User: The target is a DNA-binding MarR family transcriptional regulator from Streptosporangiales.

Target sequence: MEKAWLEPDEQDVWRGFLRMNAWIYDELEHDLRTRDGLSLIEYGILAHLSEAPGQRMRMRNLAETVIVSKSRLSHQIARLERDGNVRRENCEDDRRGFWAILTDKGAETLGRAAPGHATRVRSLMFDRLSREQVDQLRKIVDTLGGDHPDQGVRRGGRGGGREARGDRTTPD

Starting minibinder: MSEQARKTLEDAAEVGKAVKRAAEYAKEDDDDDGDGGGNKDVVAMLLFQLLTLLYMLYMQLQQ

Predicted complex (target, then binder):
């Protein structure tokens, strides 16, 4: 390793990014667990299901959306199912496939947790930034994520493309 | 120890606290479920971040 390591200012940014990511995750996880009895992953599952058509998603699509292994997702879903927040059903055309379905109780659980979670996200990040910093951060995220297509979103930055959330949560 | 290394050590300590708490939650989930459903992916991610910081510290101390 005779080549130069990161420049000192790049080291500061990289170090800060790693610390910030770990700190934000830890704070959000702890807050959700103590206030609402949910892990951050469980909250994410409920939120994605609530946004999906019919409030259901194929397990394989959900695993891709929350970026966890399929076996890990199965354990999280089983836990949510025991709590009555989610229900599973076999896919009629694929007996090895399952739908994960948000129950009425799951929607209530999410509805109770969501305001506090949003407030905490705002306080941890957006309340600390100027409007200019938020805009610059959006551009940075777009630049760094531009080579990894979002689910159905085109963000090339050419000619001022529209902001679009790629909510491709519709099961086939 | 350089200022850069000192900051890296402090940030590693903060990430280490997050690793510890994530591991505790993963263990609590395993104990409650009995089938290993804890947040092991999160623990692995945070641990890689900690190891990255420790490597950066090592490089800074060789200055």
């Amino acid at each position: 390793m005779e080549k130069a390591w990161l420049e000192p200012d790049e080291q500061d940014v990289w170090r800060g990014f790693l610390r910030m990511n770990a700190w934000i995750y830890d704070e959000l996880e702890h807050d959700l667990r103590t206030r609402d009895g949910l892990s951050l992953i469980e909250y994410g599952i409920l939120a994605h299901l609530s946004e999906a058509p019919g409030q259901r998603m194929r397990m394989r699509n959900l695993a891709e959306t929350v970026i966890v292994s399929k076996s890990r997702l199965s354990h999280q879903i089983a836990r949510l199912e025991r709590d009555g927040n989610v229900r599973r059903e076999n896919c009629e055309d694929d007996r090895r496939g399952f739908w994960a379905i948000l129950t009425d109780k799951g929607a209530e659980t999410l509805g109770r947790a969501a305001p506090g979670h949003a407030t905490r996200v705002r306080s941890l990040m957006f309340d600390r930034l100027s409007r200019e910093q938020v805009d610059q951060l959006r551009k940075i995220v777009d630049t760094l994520g531009g080579d990894h297509p979002d689910q159905g979103v085109r963000r090339g930055g050419r000619g001022g493309g529209r902001e679009a959330r790629g909510d491709r949560t519709t099961p086939d | 120890m350089s200022e850069q290394a000192r900051k890296t050590l402090e940030d590693a300590a903060e990430v280490g606290k997050a690793v510890k708490r994530a591991a505790e939650y993963a263990k609590e989930d395993d104990d409650d479920d009995g089938d290993g459903g804890g947040n092991k992916d999160v623990v692995a991610m945070l641990l890689f971040q900690l190891l990255t910081l420790l490597y950066m510290l090592y490089m800074q101390l060789q200055q």

All structures and binding outcomes here are computed predictions, not laboratory measurements.

The first design makes the binder mutations K7G, D41S and L46I. The original residues rest against target R15, R72 and A22, respectively. What happens?

Reply: Binding is predicted to weaken sharply, so the start remains the incumbent, the best design so far. The model cannot place the variant reliably. Glycine may loosen the first helix and serine may offer R72 too little, but the effects cannot be separated.

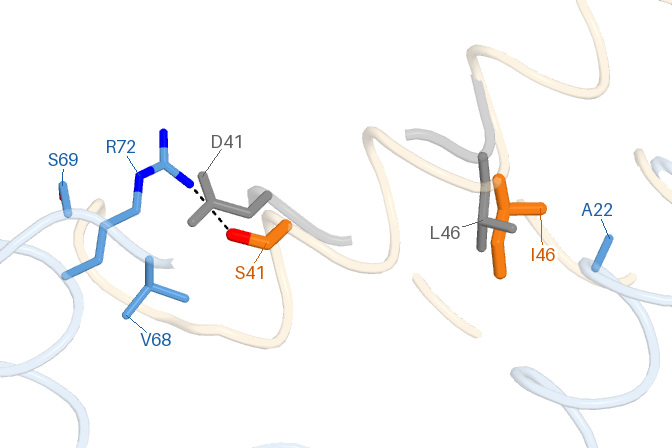
D41S and L46I near target A22, V68, S69 and R72, with old side chains gray, new ones orange and target residues blue. In every panel, a dashed line is a polar contact in that particular model; a bond that most other predictions lack is treated as absent in the text.

User: What about N39D, K40R and V42I? N39 hydrogen-bonds to target E29, K40 touches target R72, and V42 lies against target Y25.

Reply: The predicted effect is negative, and the incumbent stays. The pose is uncertain, though an aspartate at 39 could plausibly repel target E29.

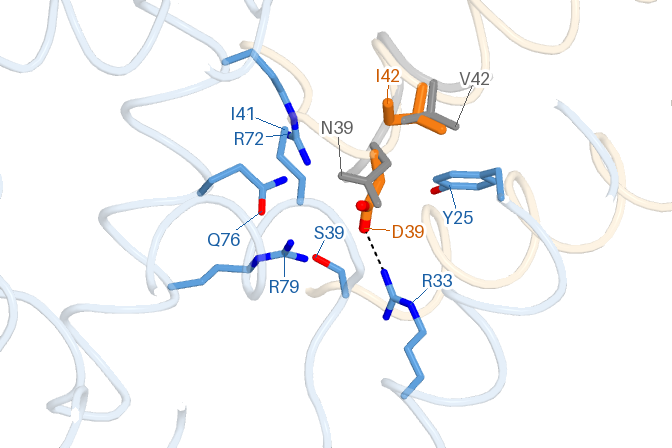
N39D and V42I with target Y25, R33, I41 and R72.

User: Next come Y25N and Q49W. Binder Y25 contacts target E29, H30 and R33, hydrogen-bonding to the histidine, while Q49 meets target L18.

Reply: This design is less likely to bind, by the model, and is dropped. No dependable pose emerges. Asparagine gives up a broad aromatic surface, and tryptophan may crowd the second helix's contact face.

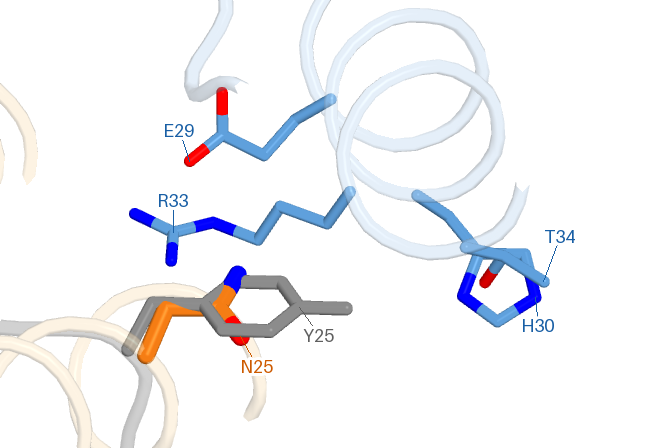
Y25N beside target E29, H30 and R33.

User: And D11W, V15F and R21S? D11 forms salt bridges with target R15 and R19, and V15 touches target R19 and A22. R21 pairs with target D26 and hydrogen-bonds to target H30.

Reply: They are predicted to weaken binding greatly and are discarded. Without a trustworthy pose, I can only suggest that the large rings fit poorly or that R21's polar contacts are missed.

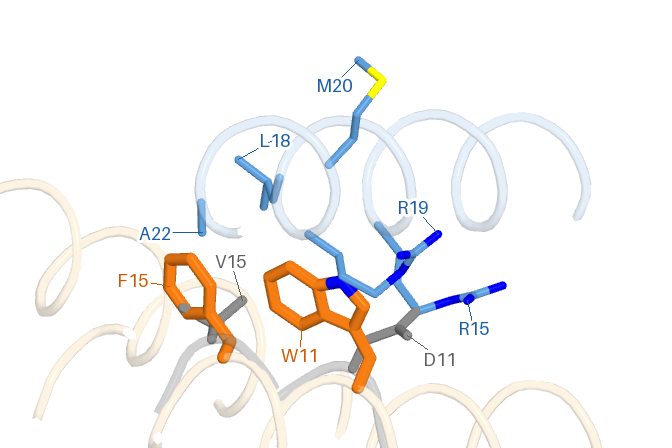
D11W and V15F, overlaid on the earlier design's pose, near target R15, L18, R19 and A22.

User: How do D33N and Q49M fare? D33 touches target R79 and forms a salt bridge with target R82, and Q49 sits against target L18.

Reply: The pair is predicted to strengthen binding, making this the new incumbent. N33 hydrogen-bonds to target R82, and M49 keeps the L18 contact. Flexible, nonpolar methionine probably suits that leucine better than an amide does, although either mutation could account for the gain.

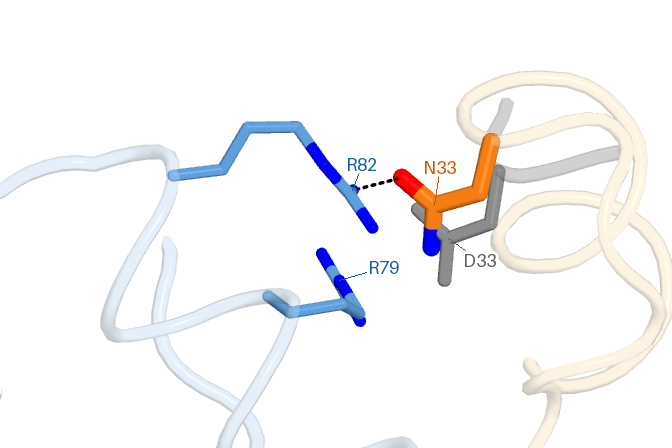
D33N with target R79 and R82.

User: Now consider E14G, N39D and M56Y. E14 rests on target R19, N39 only grazes target Y25, I41 and Q76, and M56 nestles against target W5, Q11 and W14.

Reply: The predicted effect is strongly negative, so the incumbent holds. The binder's placement is unresolved. Glycine could destabilize the helix, and a rigid tyrosine may not fit where methionine bends around the tryptophans.

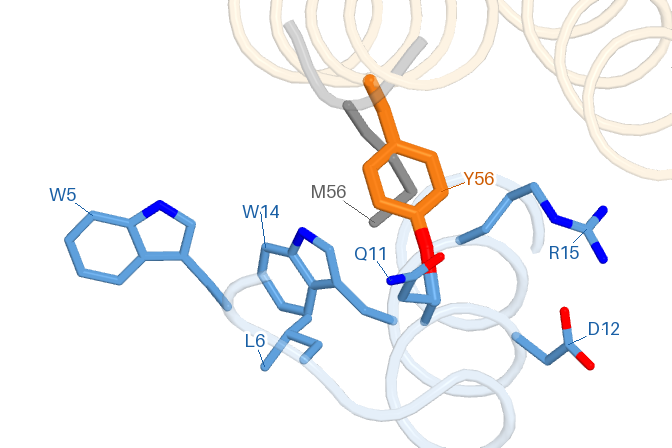
M56Y among target W5, Q11, W14 and R15.

User: What do R21K and D35E do? R21 engages target D26 and H30, while D35, in the binder's loop, just brushes target H75.

Reply: The model finds this design much less likely to bind, with no settled pose, and it is set aside. Both charges are preserved, so geometry may matter: lysine lacks the flat, branched tip that lets arginine engage neighboring partners together.

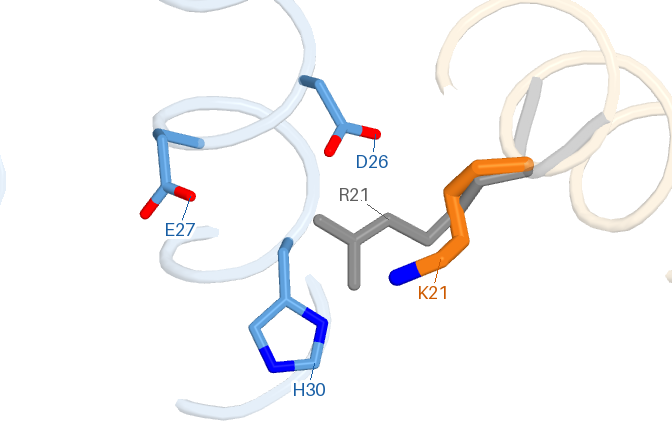
R21K near target D26, E27 and H30.

User: Take D29W and N33Q. D29 makes salt bridges to target R33 and R79, and N33 hydrogen-bonds to target R82.

Reply: Predicted binding weakens substantially, and neither is kept. The model offers no reliable arrangement. Tryptophan removes a charge and adds bulk among the arginines, which might be the difficulty.

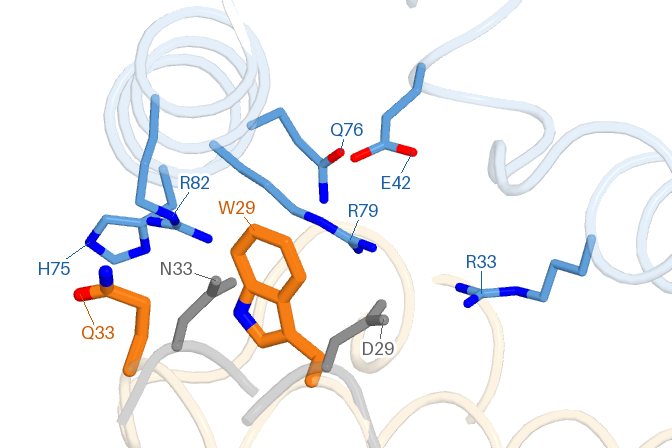
D29W and N33Q with target R33, R79 and R82.

User: What about D29N with L46V? D29 has those same salt bridges, and L46 lies against target A22.

Reply: Predicted binding is essentially unchanged, and the incumbent remains. Both new residues only skim their old partners, while binder R21 gains a salt bridge to target E27 and M45 meets target Y25. Either these compensate or the original contacts contribute little.

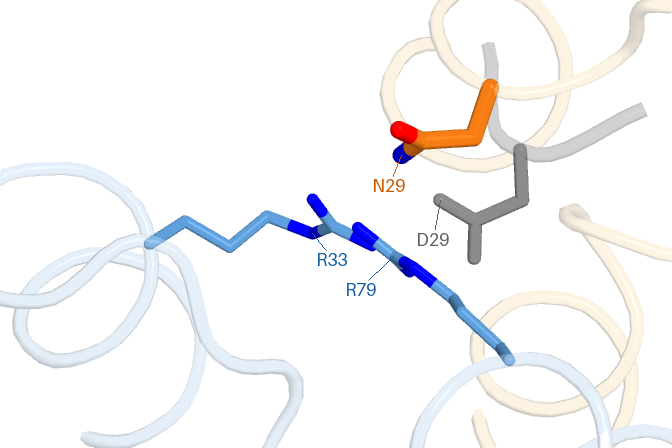
D29N beside target R33 and R79.

User: And R21S with G36L? R21 reaches target D26 and H30, and loop residue G36 lightly touches target R72 and H75.

Reply: A large negative effect is predicted, so the design is dropped. Its pose is doubtful. Serine is probably too short for R21's partners, and leucine may restrict the loop.

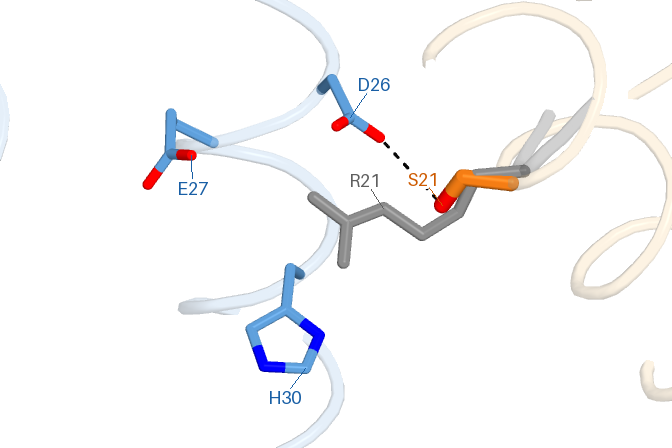
R21S near target D26, E27 and H30.

User: Next are D11A, N33R and D41E. D11 pairs with target R15 and R19, and N33 bonds to target R82. D41 hydrogen-bonds to target S69 and forms a salt bridge with target R72.

Reply: This design is more likely to bind, by the model, and becomes the incumbent. A11 still touches both arginines, and E41 keeps the R72 salt bridge but loses S69. Binder R33 sits near the like charges of target R79 and R82, which hardly explains a gain. Elsewhere, binder Q4 and T8 gain hydrogen bonds to target R15, and K7 pairs with target D12. Helix-friendly alanine may help that end settle, but no mutation can be credited individually.

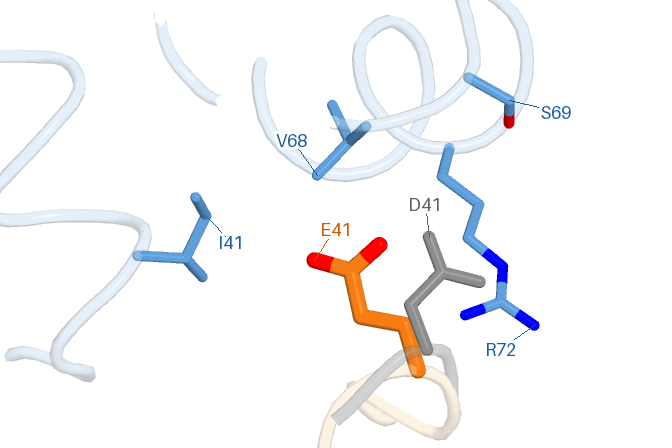
D41E with target I41, V68, S69 and R72.

User: How about V15R, D29N and N39H? V15 faces target A22, D29 pairs with target R33 and R79, and N39 has only glancing contact with target Y25, I41 and Q76.

Reply: They are predicted to weaken binding severely, leaving the incumbent in place and the variant's pose unclear. D29N was tolerated in an earlier combination, so suspicion falls more on the others, particularly a long, positive side chain at 15 near target R19.

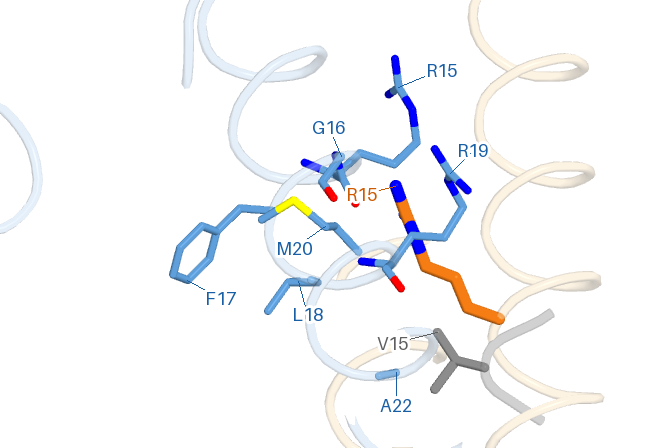
V15R, overlaid on the earlier design's pose, near target L18, R19 and A22.

User: What follows from K7H and R21K? K7 pairs with target D12 and lies along target R15, while R21 holds target D26 and H30.

Reply: The design is far less likely to bind, by the model, and is not kept. No convincing pose appears. Histidine, shorter and mostly neutral, may lose the D12 pairing. Replacing R21 again accompanies a steep decline, though always alongside other mutations.

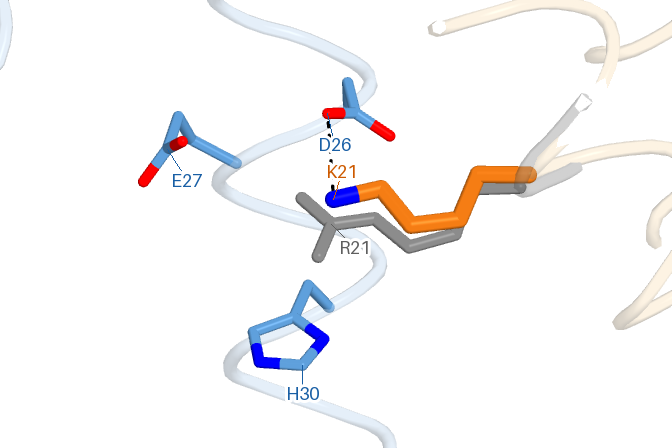
R21K with target D26, E27 and H30.

User: Consider A18L and Y55F. A18 sits against target D26, and Y55 is just within reach of target W5.

Reply: The predicted effect is heavily negative, and the incumbent stands. L18 touches target A22, W23 and D26, but F55 has no consistent partner, and binder V42 loses target Y25. Leucine may wedge the helices apart despite its added contacts, though the lost tyrosine hydroxyl could also matter.

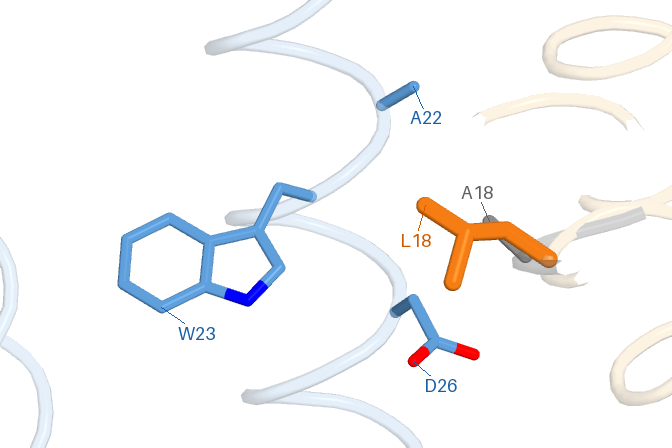
A18L against target A22, W23 and D26.

User: What about N39Y and V42S? N39 skims target Y25, I41 and Q76, and V42 rests on target Y25.

Reply: Together they are predicted to strengthen binding, and both pass into a new incumbent. Y39 lies against target E29, R33 and S39, hydrogen-bonding to R33 and the backbone of L38. S42 hydrogen-bonds to target Y25 and E29. Binder E28 takes over D29's salt bridge to target R33, and D35 pairs with target R79, although binder Y25 loses some packing. The ring seems to fill underused space while serine satisfies nearby polar groups.

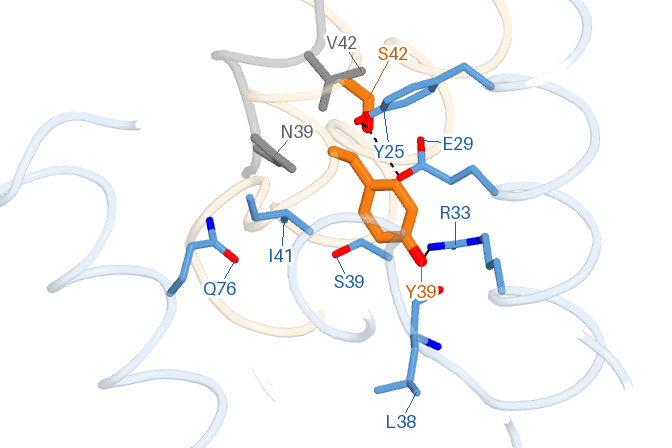
N39Y and V42S with target Y25, E29, R33, L38 and S39.

User: And K40L with L46F? K40 scarcely meets target R72, while L46 contacts target A22 and Y25.

Reply: The predicted effect is neutral, so the incumbent is retained. L40 stays peripheral. F46 additionally reaches target D26, but binder S42 loses its hold on target Y25, so the changes may cancel.

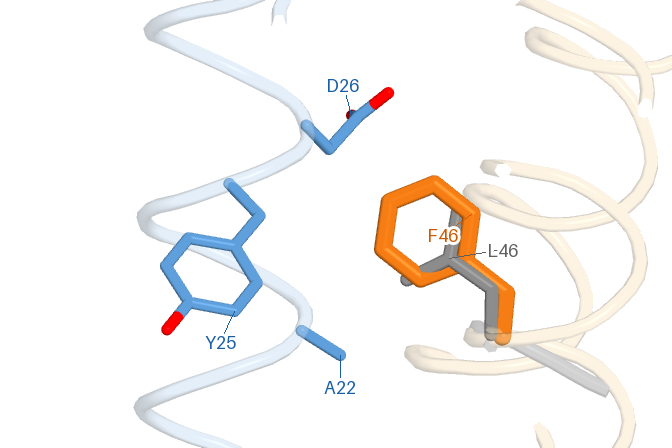
L46F beside target A22, Y25 and D26.

User: Now Q4V, R33A and E41Q. Q4 touches target Q11 and hydrogen-bonds to target D12, R15 and the P8 backbone. Binder R33 lies along target R79 and now pairs with target D83. E41 touches target I41 and pairs with target R72.

Reply: Binding is predicted to weaken, and none is carried forward. V4 makes only faint contact, A33 has no steady partner, and binder K7 loses target D12. Q41 touches target V68 and hydrogen-bonds to R72 in place of the salt bridge. The combined loss of polar links is a likely cause.

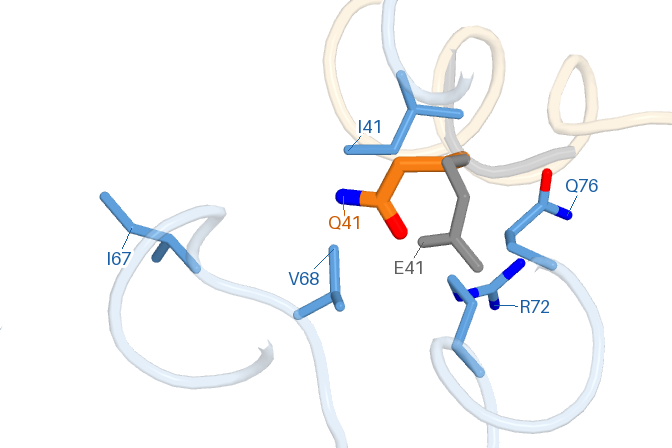
E41Q near target I41, V68 and R72.

User: What happens with K7Q, E14S and S42P? K7 pairs with target D12 and touches target R15, E14 pairs with target R19, and S42 hydrogen-bonds to target Y25 and E29.

Reply: By the model, this design is much less likely to bind, and the incumbent stays. Q7 hydrogen-bonds to target R15, and S14 and P42 still touch target R19 and Y25. However, the old salt bridges and serine hydrogen bonds are gone, and proline may distort the second helix.

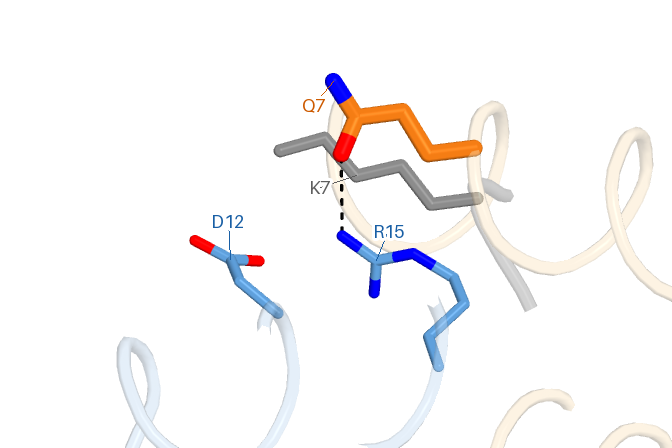
K7Q with target D12 and R15.

User: Which design is best overall, and what does this target want?

Reply: The best carries D11A, D33R, N39Y, D41E, V42S and Q49M. It is predicted to bind far more strongly than the start, with a confidently modelled interface.

Final sequence: MSEQARKTLEAAAEVGKAVKRAAEYAKEDDDDRGDGGGYKESVAMLLFMLLTLLYMLYMQLQQ

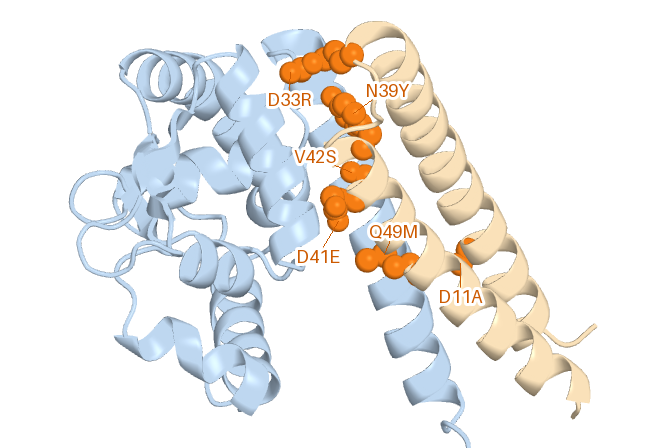
The whole final complex, with the target pale blue, the binder pale orange and side chains that differ from the start as orange spheres.

Because mutations came in groups, preferences at individual positions are inferences. Along the binder's first helix, the predictions favor polar Q4 and T8 near target R15, with charged K7, E14 and R21 facing target D12, R19 and D26. Between them, they favor compact residues at 11, 15 and 18. Binder Y25 supplies an aromatic surface and a hydrogen bond by target R33 and H30, and binder R33 reaches target D83.

On the second helix, they favor tyrosine at 39, glutamate at 41 for target R72, and serine at 42 for target Y25 and E29. Nonpolar M49, L53 and M56 cover the stretch from target A22 through L18 to W5. Positions 40 and 46 appear more forgiving, as does asparagine at 29.

The predictions argue against replacing R21, even with lysine, removing the charges at 7 and 14, adding bulk at 11, 15 or 18, placing aspartate at 39, or introducing glycine or proline at these helical contacts.